# A nanobody against a putative Psychrobacter acetyltransferase

This site on a putative acetyltransferase from Psychrobacter poses a problem of mixed chemistry. Its helices, strands and loops set tryptophans and leucines beside histidines, asparagines and charged side chains. A binder has to cover the greasy surfaces without stranding polar groups that would otherwise be satisfied by water.

Target sequence: MIEAAKEADAHQIAKVIQASIKSCVTDHQNDPVAINQWLANKTESNIKHWIKHNSAWVFKQDSEVQGVILVSAEGEILLNYVTPDSQGQGIGRALLDRVKQQYQSRGITTLVSESTLTAKRFYLANDFQCVEEVYEPVEQDHKHSERLIAYKMKAIL

Starting nanobody (VHH): EVQLVESGGGLVQPGGSLRLSCVGSGRKSSYLYEGWYRQAPGQEPEFLARISSSGTPVYADSVKGRFTISRDLAKSTVYLQMDYLKPEDTAVYYCNAIWGARMRDAWGQGTQVTVSS

Computed backbone of the complex, before any changes:
């Protein structure tokens, strides 16, 4: 059900990520420019590269990848996506629990994630705390204002 | 938009040293991983070094002990110090950054390093 991701899984992982990103309306407001920018580097080639240089797990059902989590050696969650048709079934929590177990056994004391607006409630429900809000500058109308775009989330293992 | 520009490549004799620089523009106060890769003609890109958001470096075995990654946050610059260079280090060197909740990335255009007598 949950297993370490292989480079051979990269095609299916890309499909899961792309489908999940399209469903993140709170983050991109269905703006096609924003969606395309987010999708642009979620390619099979990049995913193979990221799997090779980080730790990743997949949730499979009937040999189909339903979810993926990618985590750096230091405990930063870099990708955490579940296909929309399988959301709400505990897949994300199961993947995260596997990561907690694996990283605790490695002596890592914290997991961190920079969470999208969509994913914040998932992390809060799974024992993460928001430790910082992330803003990006908005350079319009000669004013330097900021827009909230993410939350830095932290969990103690 | 984040843009990365490498500099410091060139021709150097075996046993020599070079320091590559990668200047980033458009960076935000977001989580940032930065690294160096190289690609020789006809080869796949090779990972060399990465520095994490906390400042912890990781090196490929092929360059451990000879290459040092560092960064200057105030200058938005990442460095690759390359010592004891060998002809097999000849390649185009690229810097890369990965950041943010959406795991965006950027690559520089590359800088040529040639190690030759």
């Amino acid at each position: 059900m949950i297993e370490a991701a292989k480079e051979a899984d990269a095609h299916q992982i890309a499909k899961v990520i792309q489908a999940s990103i399209k469903s993140c309306v709170t983050d991109h407001q269905n703006d096609p420019v924003a969606i395309n920018q987010w999708l642009a580097n979620k390619t099979e080639s990049n995913i193979k590269h990221w799997i090779k240089h980080n730790s990743a797990w997949v949730f499979k059902q009937d040999s189909e990848v339903q979810g993926v989590i990618l985590v750096s050696a230091e405990g930063e969650i870099l990708l955490n996506y579940v296909t929309p048709d399988s959301q709400g079934q505990g897949i994300g929590r199961a993947l995260l629990d596997r990561v907690k177990q694996q990283y605790q056994s490695r002596g890592i004391t914290t997991l961190v994630s920079e969470s999208t607006l969509t994913a914040k409630r998932f992390y809060l429900a799974n024992d993460f705390q928001c430790v910082e809000e992330v803003y990006e500058p908005v350079e319009q109308d000669h004013k330097h204002s900021e827009r909230l775009i993410a939350y830095k989330m932290k969990a103690i293992l | 938009e984040v843009q990365l520009v490498e500099s410091g490549g060139g021709l150097v004799q075996p046993g020599g040293s070079l320091r590559l620089s990668c200047v980033g523009s458009g960076r935000k106060s977001s989580y940032l991983y930065e690294g160096w890769y190289r690609q020789a003609p006809g080869q796949e890109p090779e990972f060399l070094a990465r520095i994490s958001s906390s400042g912890t470096p990781v090196y490929a075995d092929s360059v451990k002990g000879r290459f040092t990654i560092s960064r200057d946050l105030a200058k938005s610059t990442v460095y690759l110090q390359m010592d004891y260079l060998k002809p097999e280090d000849t390649a185009v060197y690229y810097c890369n950054a990965i950041w943010g909740a959406r795991m965006r990335d950027a690559w520089g255009q590359g800088t040529q390093v040639t190690v030759s007598s």

All structures and outcomes here are computed predictions, untested by experiment. Numbering is sequential along each chain and follows no antibody scheme. Every substitution is made in the binder, on the best design so far, called the template.

## Trial 1: Leu32→His

Leu32, in CDR1, has no stable contact with the target. The Leu32→His variant is predicted to be affinity-enhancing and becomes the template.

His32 hydrogen-bonds to target Glu76 and lies against Glu76 and Leu78. The imidazole probably suits this spot because it offers a donor to the carboxylate and a flat face to the leucine. Elsewhere, binder Arg50 gains a salt bridge to target Glu74, while binder Ser52 loses its hydrogen bond there.

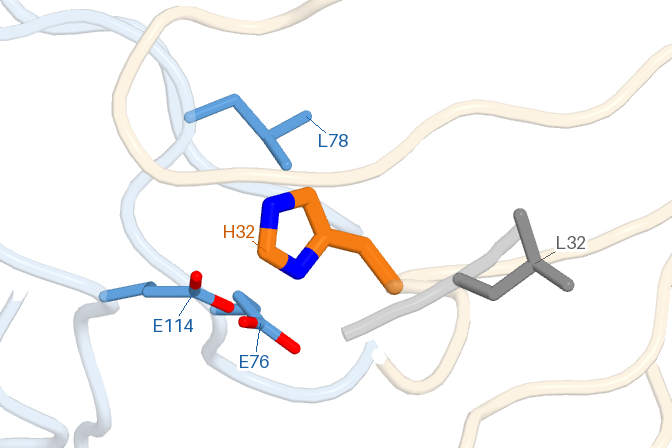
Leu32→His near target Glu76, Leu78 and Glu114, with the old side chain gray, the new one orange and the target's residues blue. Here and below, any dashes link polar atoms that lie close in one sampled model; the text follows the consensus of the predictions, so the two can differ.

## Trial 2: Ile98→Leu

Ile98, in CDR3, only grazes target Trp50 and Leu78. With Ile98→Leu, modelled binding deteriorates, and the template stays.

Leu98 rests on target Trp50, but binder Tyr33 and Tyr37 lose their packing on target Ser72 and His49, respectively. Moving the side-chain branch outward may alter how the neighboring binder surface seats.

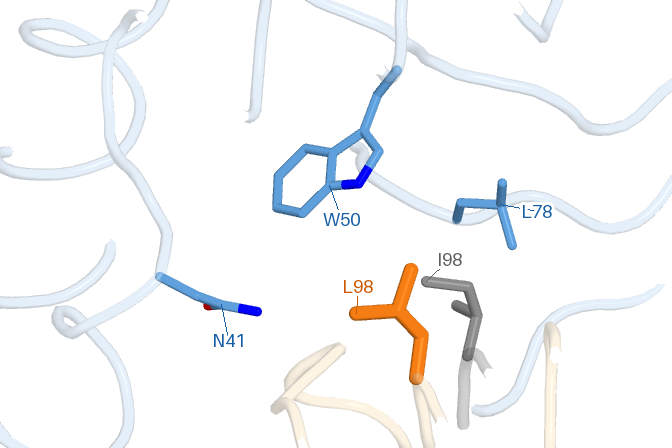
Ile98→Leu beside target Asn41, Trp50 and Leu78.

## Trial 3: Met103→Tyr

Met103, in CDR3, nestles among target Trp50, Leu70, Leu78 and Leu79, and its backbone hydrogen-bonds to target Asn41 and Lys42. Once tyrosine takes its place, binding is expected to decrease, so methionine is kept.

Tyr103 retains the backbone bonds and most of the packing, though not with target Leu70. A rigid ring with a polar tip plausibly fits this hydrophobic pocket less well than an aliphatic chain.

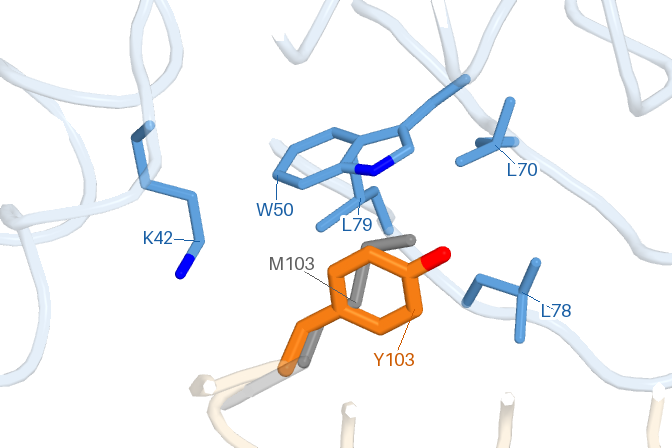
Met103→Tyr among target Lys42, Trp50, Leu70, Leu78 and Leu79.

## Trial 4: Ser52→Arg + Arg102→Tyr

Ser52, in CDR2, sits against target Glu74. Arg102, in CDR3, lies on target Trp38 and hydrogen-bonds to the backbone of target Asp27, while its own backbone bonds to target Lys42. With both substitutions, the modelled complex seems far more loosely bound, and the pair is dropped.

Arg52 hydrogen-bonds to target Asn54 and the His53 backbone, and Tyr102 contacts target Asp27, Trp38 and Thr116. However, the pose shifts and binder Arg50 loses its salt bridge. The larger groups may displace an existing fit, though neither can be blamed individually.

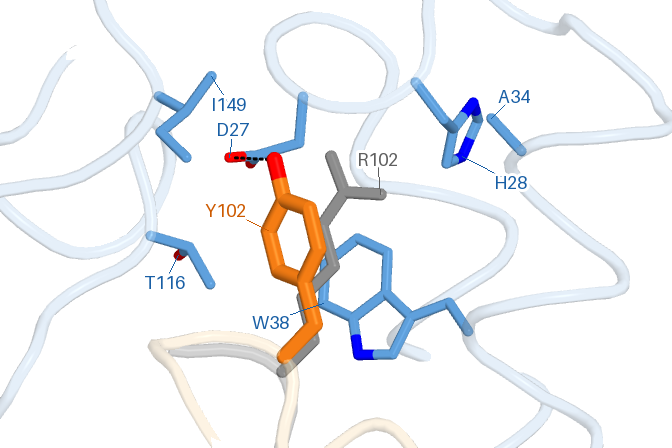
Arg102→Tyr with nearby target residues, including Asp27, Trp38 and Thr116.

## Trial 5: Tyr33→Ser

Tyr33, in CDR1, hydrogen-bonds to target Asn54 and leans on target Ser72. There is reason to expect that Tyr33→Ser makes binding neither appreciably stronger nor weaker. The template keeps its tyrosine.

Ser33 makes no lasting contact. The binder shifts, and its Ser52 and Ser54 form hydrogen bonds to target Glu74, which may offset the loss.

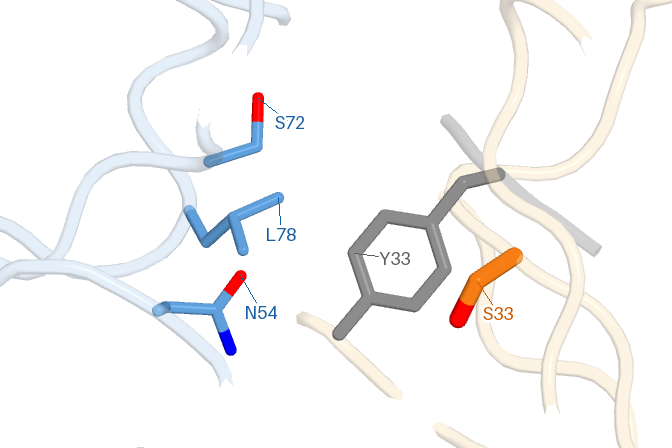
Tyr33→Ser near target Asn54, Ser72 and Leu78.

## Trial 6: Arg50→Asn + Val58→Asn

In CDR2, Arg50 forms a salt bridge with target Glu74 and hydrogen-bonds to target Asn54 and the His53 backbone. Val58 merely brushes Glu74. The double variant is predicted to be roughly affinity-preserving and is not adopted.

Neither asparagine holds a contact. Binder Arg27 picks up a salt bridge with target Glu114, and binder Ser52 bonds to target Glu74. The Arg50 network therefore appears replaceable, at least in this combination.

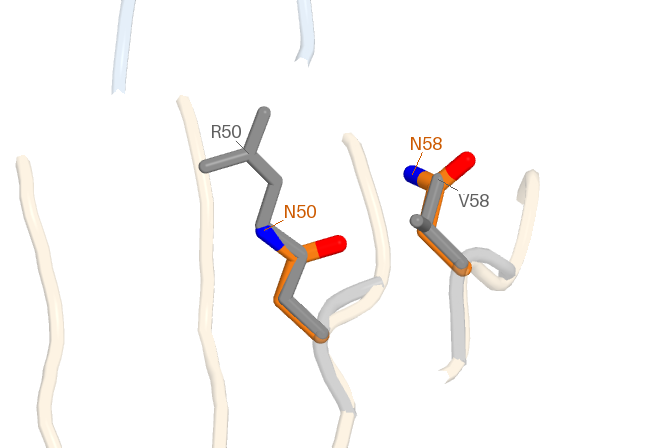
Arg50→Asn + Val58→Asn, with the old binder laid onto the new pose and no target residue close enough to be drawn.

## Trial 7: Tyr33→Val + Ala101→Val

Tyr33 contacts target Asn54 and Ser72, while Ala101, in CDR3, fits against target Glu114, Ser115 and Thr116. Predicted binding deteriorates sharply with this pair, leaving the template unchanged.

Val33 has no stable partner, and binder Arg50 loses hydrogen bonds. Val101 keeps alanine's contacts and extends to target Ala150. Crowding at 101 is possible, but its effect cannot be separated from the change at 33.

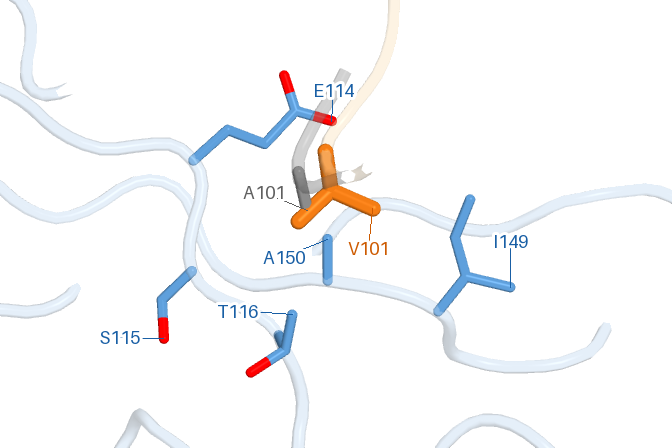
Ala101→Val beside target Glu114, Ser115, Thr116, Ile149 and Ala150.

## Trial 8: Gly100→Lys

Gly100, in CDR3, makes only glancing contact with target Glu114. Once lysine is introduced, binding is expected to fall far below that of the template, which is retained.

Lys100 lies against target Glu76 and Glu114 and forms a salt bridge with Glu76. The pose moves, however, and binder His32 loses its hold on that same glutamate. The new side chain seems to intrude on an interaction already in place.

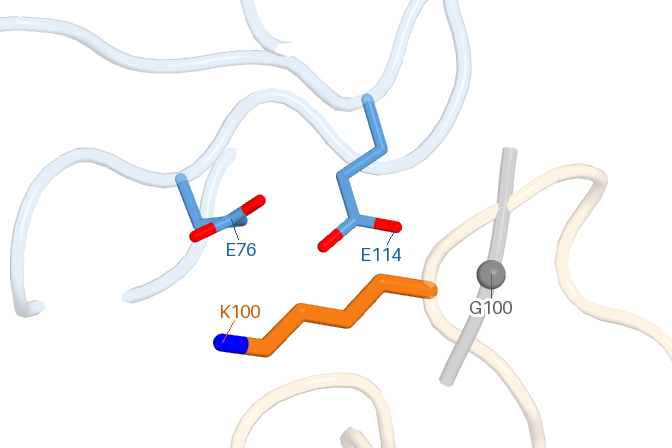
Gly100→Lys near target Glu76 and Glu114.

## Trial 9: Gly100→Tyr

The same glycine, at the fringe of target Glu114, now becomes aromatic. With Gly100→Tyr, the modelled complex seems much more loosely bound, and glycine stays.

Tyr100 reaches target Leu78 and Glu114, but again the binder moves and its His32 stops packing on target Glu76. Since chemically different side chains fare alike, this position probably lacks room or needs glycine's backbone flexibility.

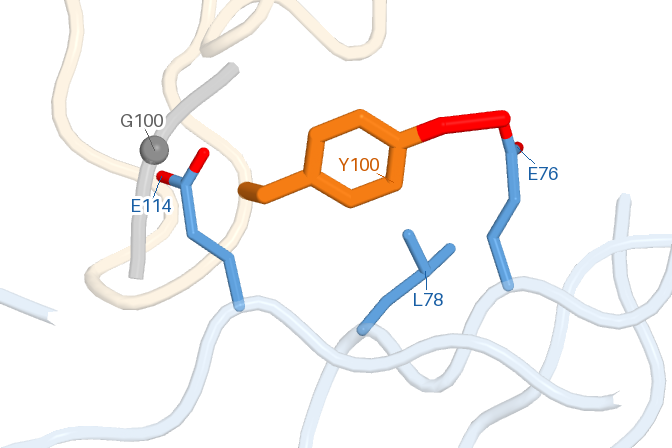
Gly100→Tyr near target Glu76, Leu78 and Glu114.

## Trial 10: Tyr33→Leu + Ala101→Leu

In the template, Tyr33 meets target Asn54 and Ser72, and Ala101 meets target Glu114, Ser115 and Thr116. There is reason to expect that the paired leucines make binding far weaker, and they are set aside.

The variant has no reliably predicted placement, so its contacts cannot be interpreted. The outcome echoes the valine pair, again without isolating either position.

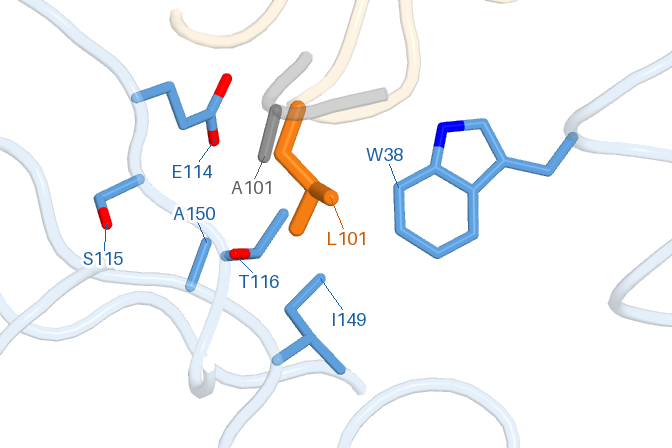
Ala101→Leu with nearby target residues, including Trp38, Glu114, Ser115 and Thr116.

## Trial 11: Arg102→Lys + Met103→Leu

Arg102 lies on target Trp38 and reaches the backbone of target Asp27, while Met103 occupies the pocket of target Trp50, Leu70, Leu78 and Leu79. The double variant is predicted to be affinity-enhancing and becomes the template.

Lys102 stays on Trp38 but gives up Asp27, and Leu103 keeps the pocket contacts except Leu70. The backbone bonds to target Asn41 and Lys42 survive. Binder Tyr33 now also packs against target Asn54, and binder Ile98 against target Leu78. These conservative changes may let the loop settle more snugly, but the credit belongs to the pair.

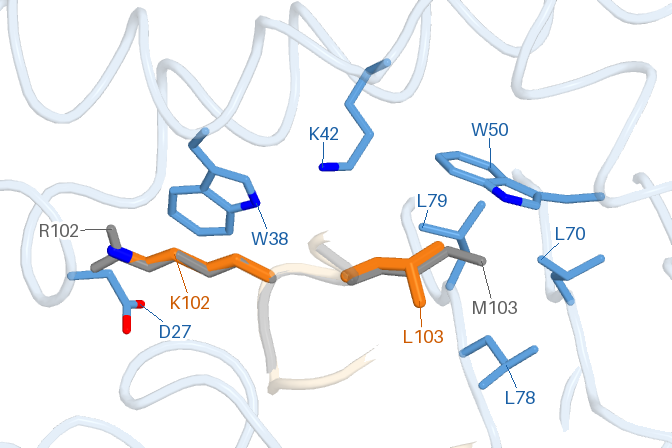
Arg102→Lys + Met103→Leu among target residues including Asp27, Trp38, Trp50, Leu78 and Leu79.

## Trial 12: Leu103→Ala

Leu103 contacts target Trp50, Leu78 and Leu79, with its backbone bonded to target Asn41 and Lys42. With Leu103→Ala, computed binding deteriorates steeply, so leucine remains.

Ala103 preserves the backbone bonds but loses the hydrophobic packing. Taken with the tyrosine result, this suggests that the pocket needs filling, preferably by a medium-sized aliphatic side chain.

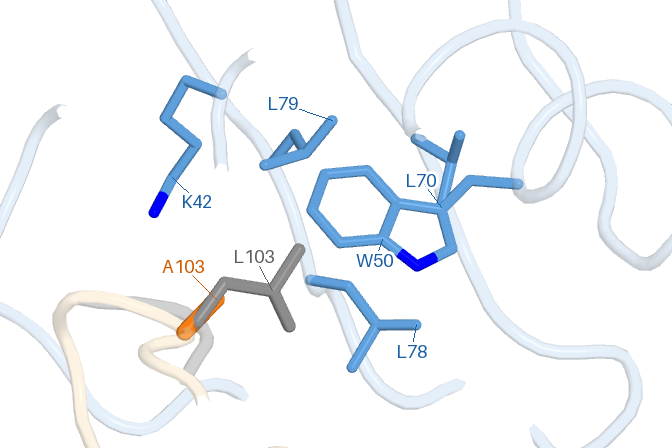
Leu103→Ala among target Lys42, Trp50, Leu70, Leu78 and Leu79.

## Trial 13: Tyr33→Asp

Tyr33 now hydrogen-bonds to target Asn54 and rests against both Asn54 and Ser72. Once it becomes aspartate, binding is expected to decrease greatly, and the template stands.

Asp33 finds no steady partner, and binder Arg50 loses its bond to target Asn54. A carboxylate may be unwelcome near target Glu74 and Glu76. The tyrosine may also matter more in this template than in the one that tolerated serine.

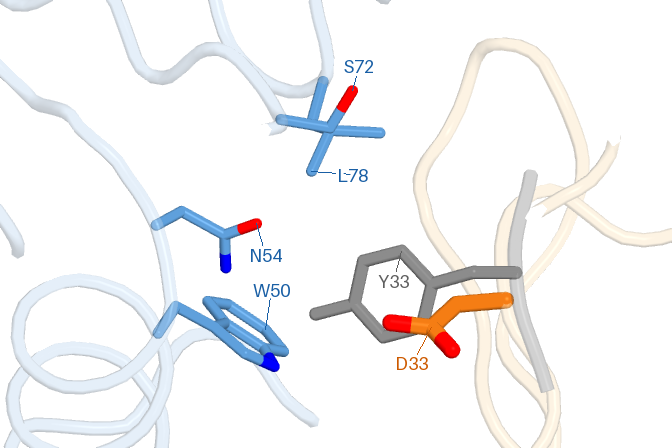
Tyr33→Asp near target Trp50, Asn54, Ser72 and Leu78.

## Trial 14: Ile98→Leu

This substitution returns on the current template, where Ile98 sits against target Leu78. With Ile98→Leu, the modelled complex seems more loosely bound, and isoleucine is kept.

Leu98 contacts target Trp50 instead, the pose shifts, and binder Tyr37 loses its packing on target His49 and His53. The same outcome on two templates suggests that side-chain shape matters here, beyond hydrophobicity alone.

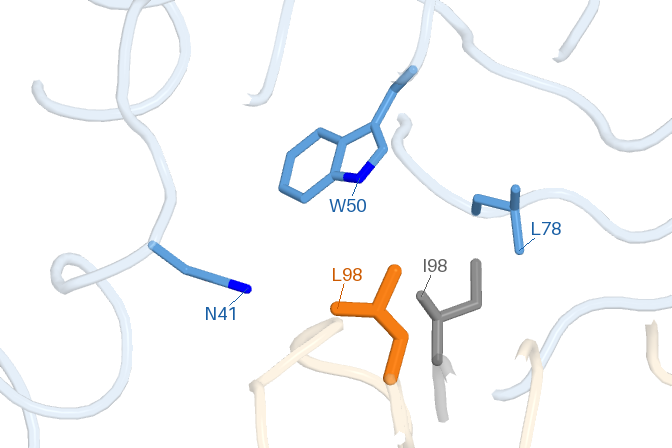
Ile98→Leu beside target Asn41, Trp50 and Leu78.

## Trial 15: Tyr33→Gly

This substitution removes the side chain that meets target Asn54 and Ser72. There is reason to expect that Tyr33→Gly makes binding much weaker, and it is not carried forward.

Gly33 has no persistent contact. The binder repositions, and its Tyr37 comes away from target His49 and His53. Lost support or added loop flexibility could contribute. The contacts do not fully explain why serine was tolerated on the earlier template.

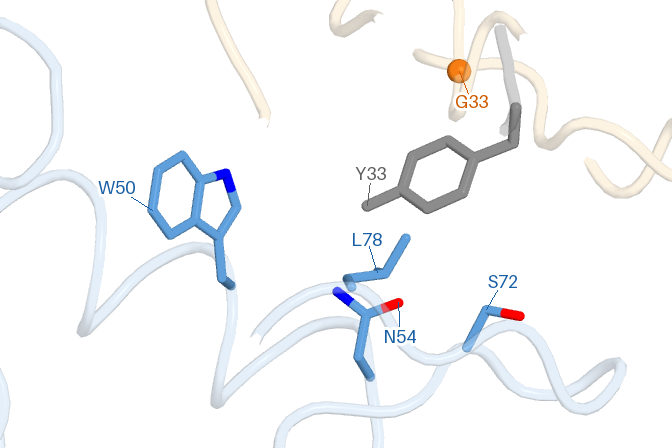
Tyr33→Gly near target Trp50, Asn54, Ser72 and Leu78.

## The resulting design

The best design carries Leu32→His + Arg102→Lys + Met103→Leu. It is predicted to bind far better than the starting nanobody, with a confidently modelled interface.

Final sequence: EVQLVESGGGLVQPGGSLRLSCVGSGRKSSYHYEGWYRQAPGQEPEFLARISSSGTPVYADSVKGRFTISRDLAKSTVYLQMDYLKPEDTAVYYCNAIWGAKLRDAWGQGTQVTVSS

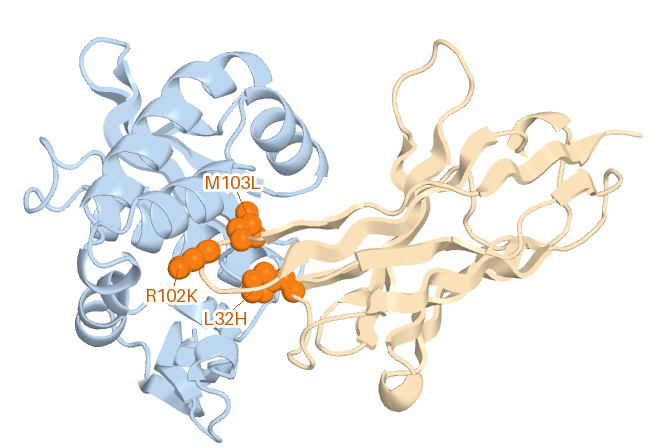
The whole final complex, with the target pale blue, the binder pale orange and the side chains that differ from the start as orange spheres.

## What this target wants

In CDR3, the predictions favor a medium-sized aliphatic residue at 103, filling the pocket of target Trp50, Leu78 and Leu79 while its backbone bonds to target Asn41 and Lys42. Leucine there, paired with lysine at 102 against target Trp38, fares best. They also favor isoleucine at 98 and glycine at 100. Alanine at 101 is the cautious choice, since larger residues were tried only alongside changes at 33.

In CDR1, they favor histidine at 32, bonding to target Glu76 and covering Leu78, and tyrosine at 33, facing target Asn54 and Ser72. Binder framework residues Tyr37, Phe47 and Trp107 cover target His49 and His53, although none was varied. Binder Arg50 pairs with target Glu74 but appears replaceable.

The predictions disfavor alanine or tyrosine at 103, leucine at 98, bulk at 100, aspartate or glycine at 33, and arginine at 52 combined with tyrosine at 102. Above all, they argue against a new contact, even a salt bridge, that comes at the cost of the surrounding fit.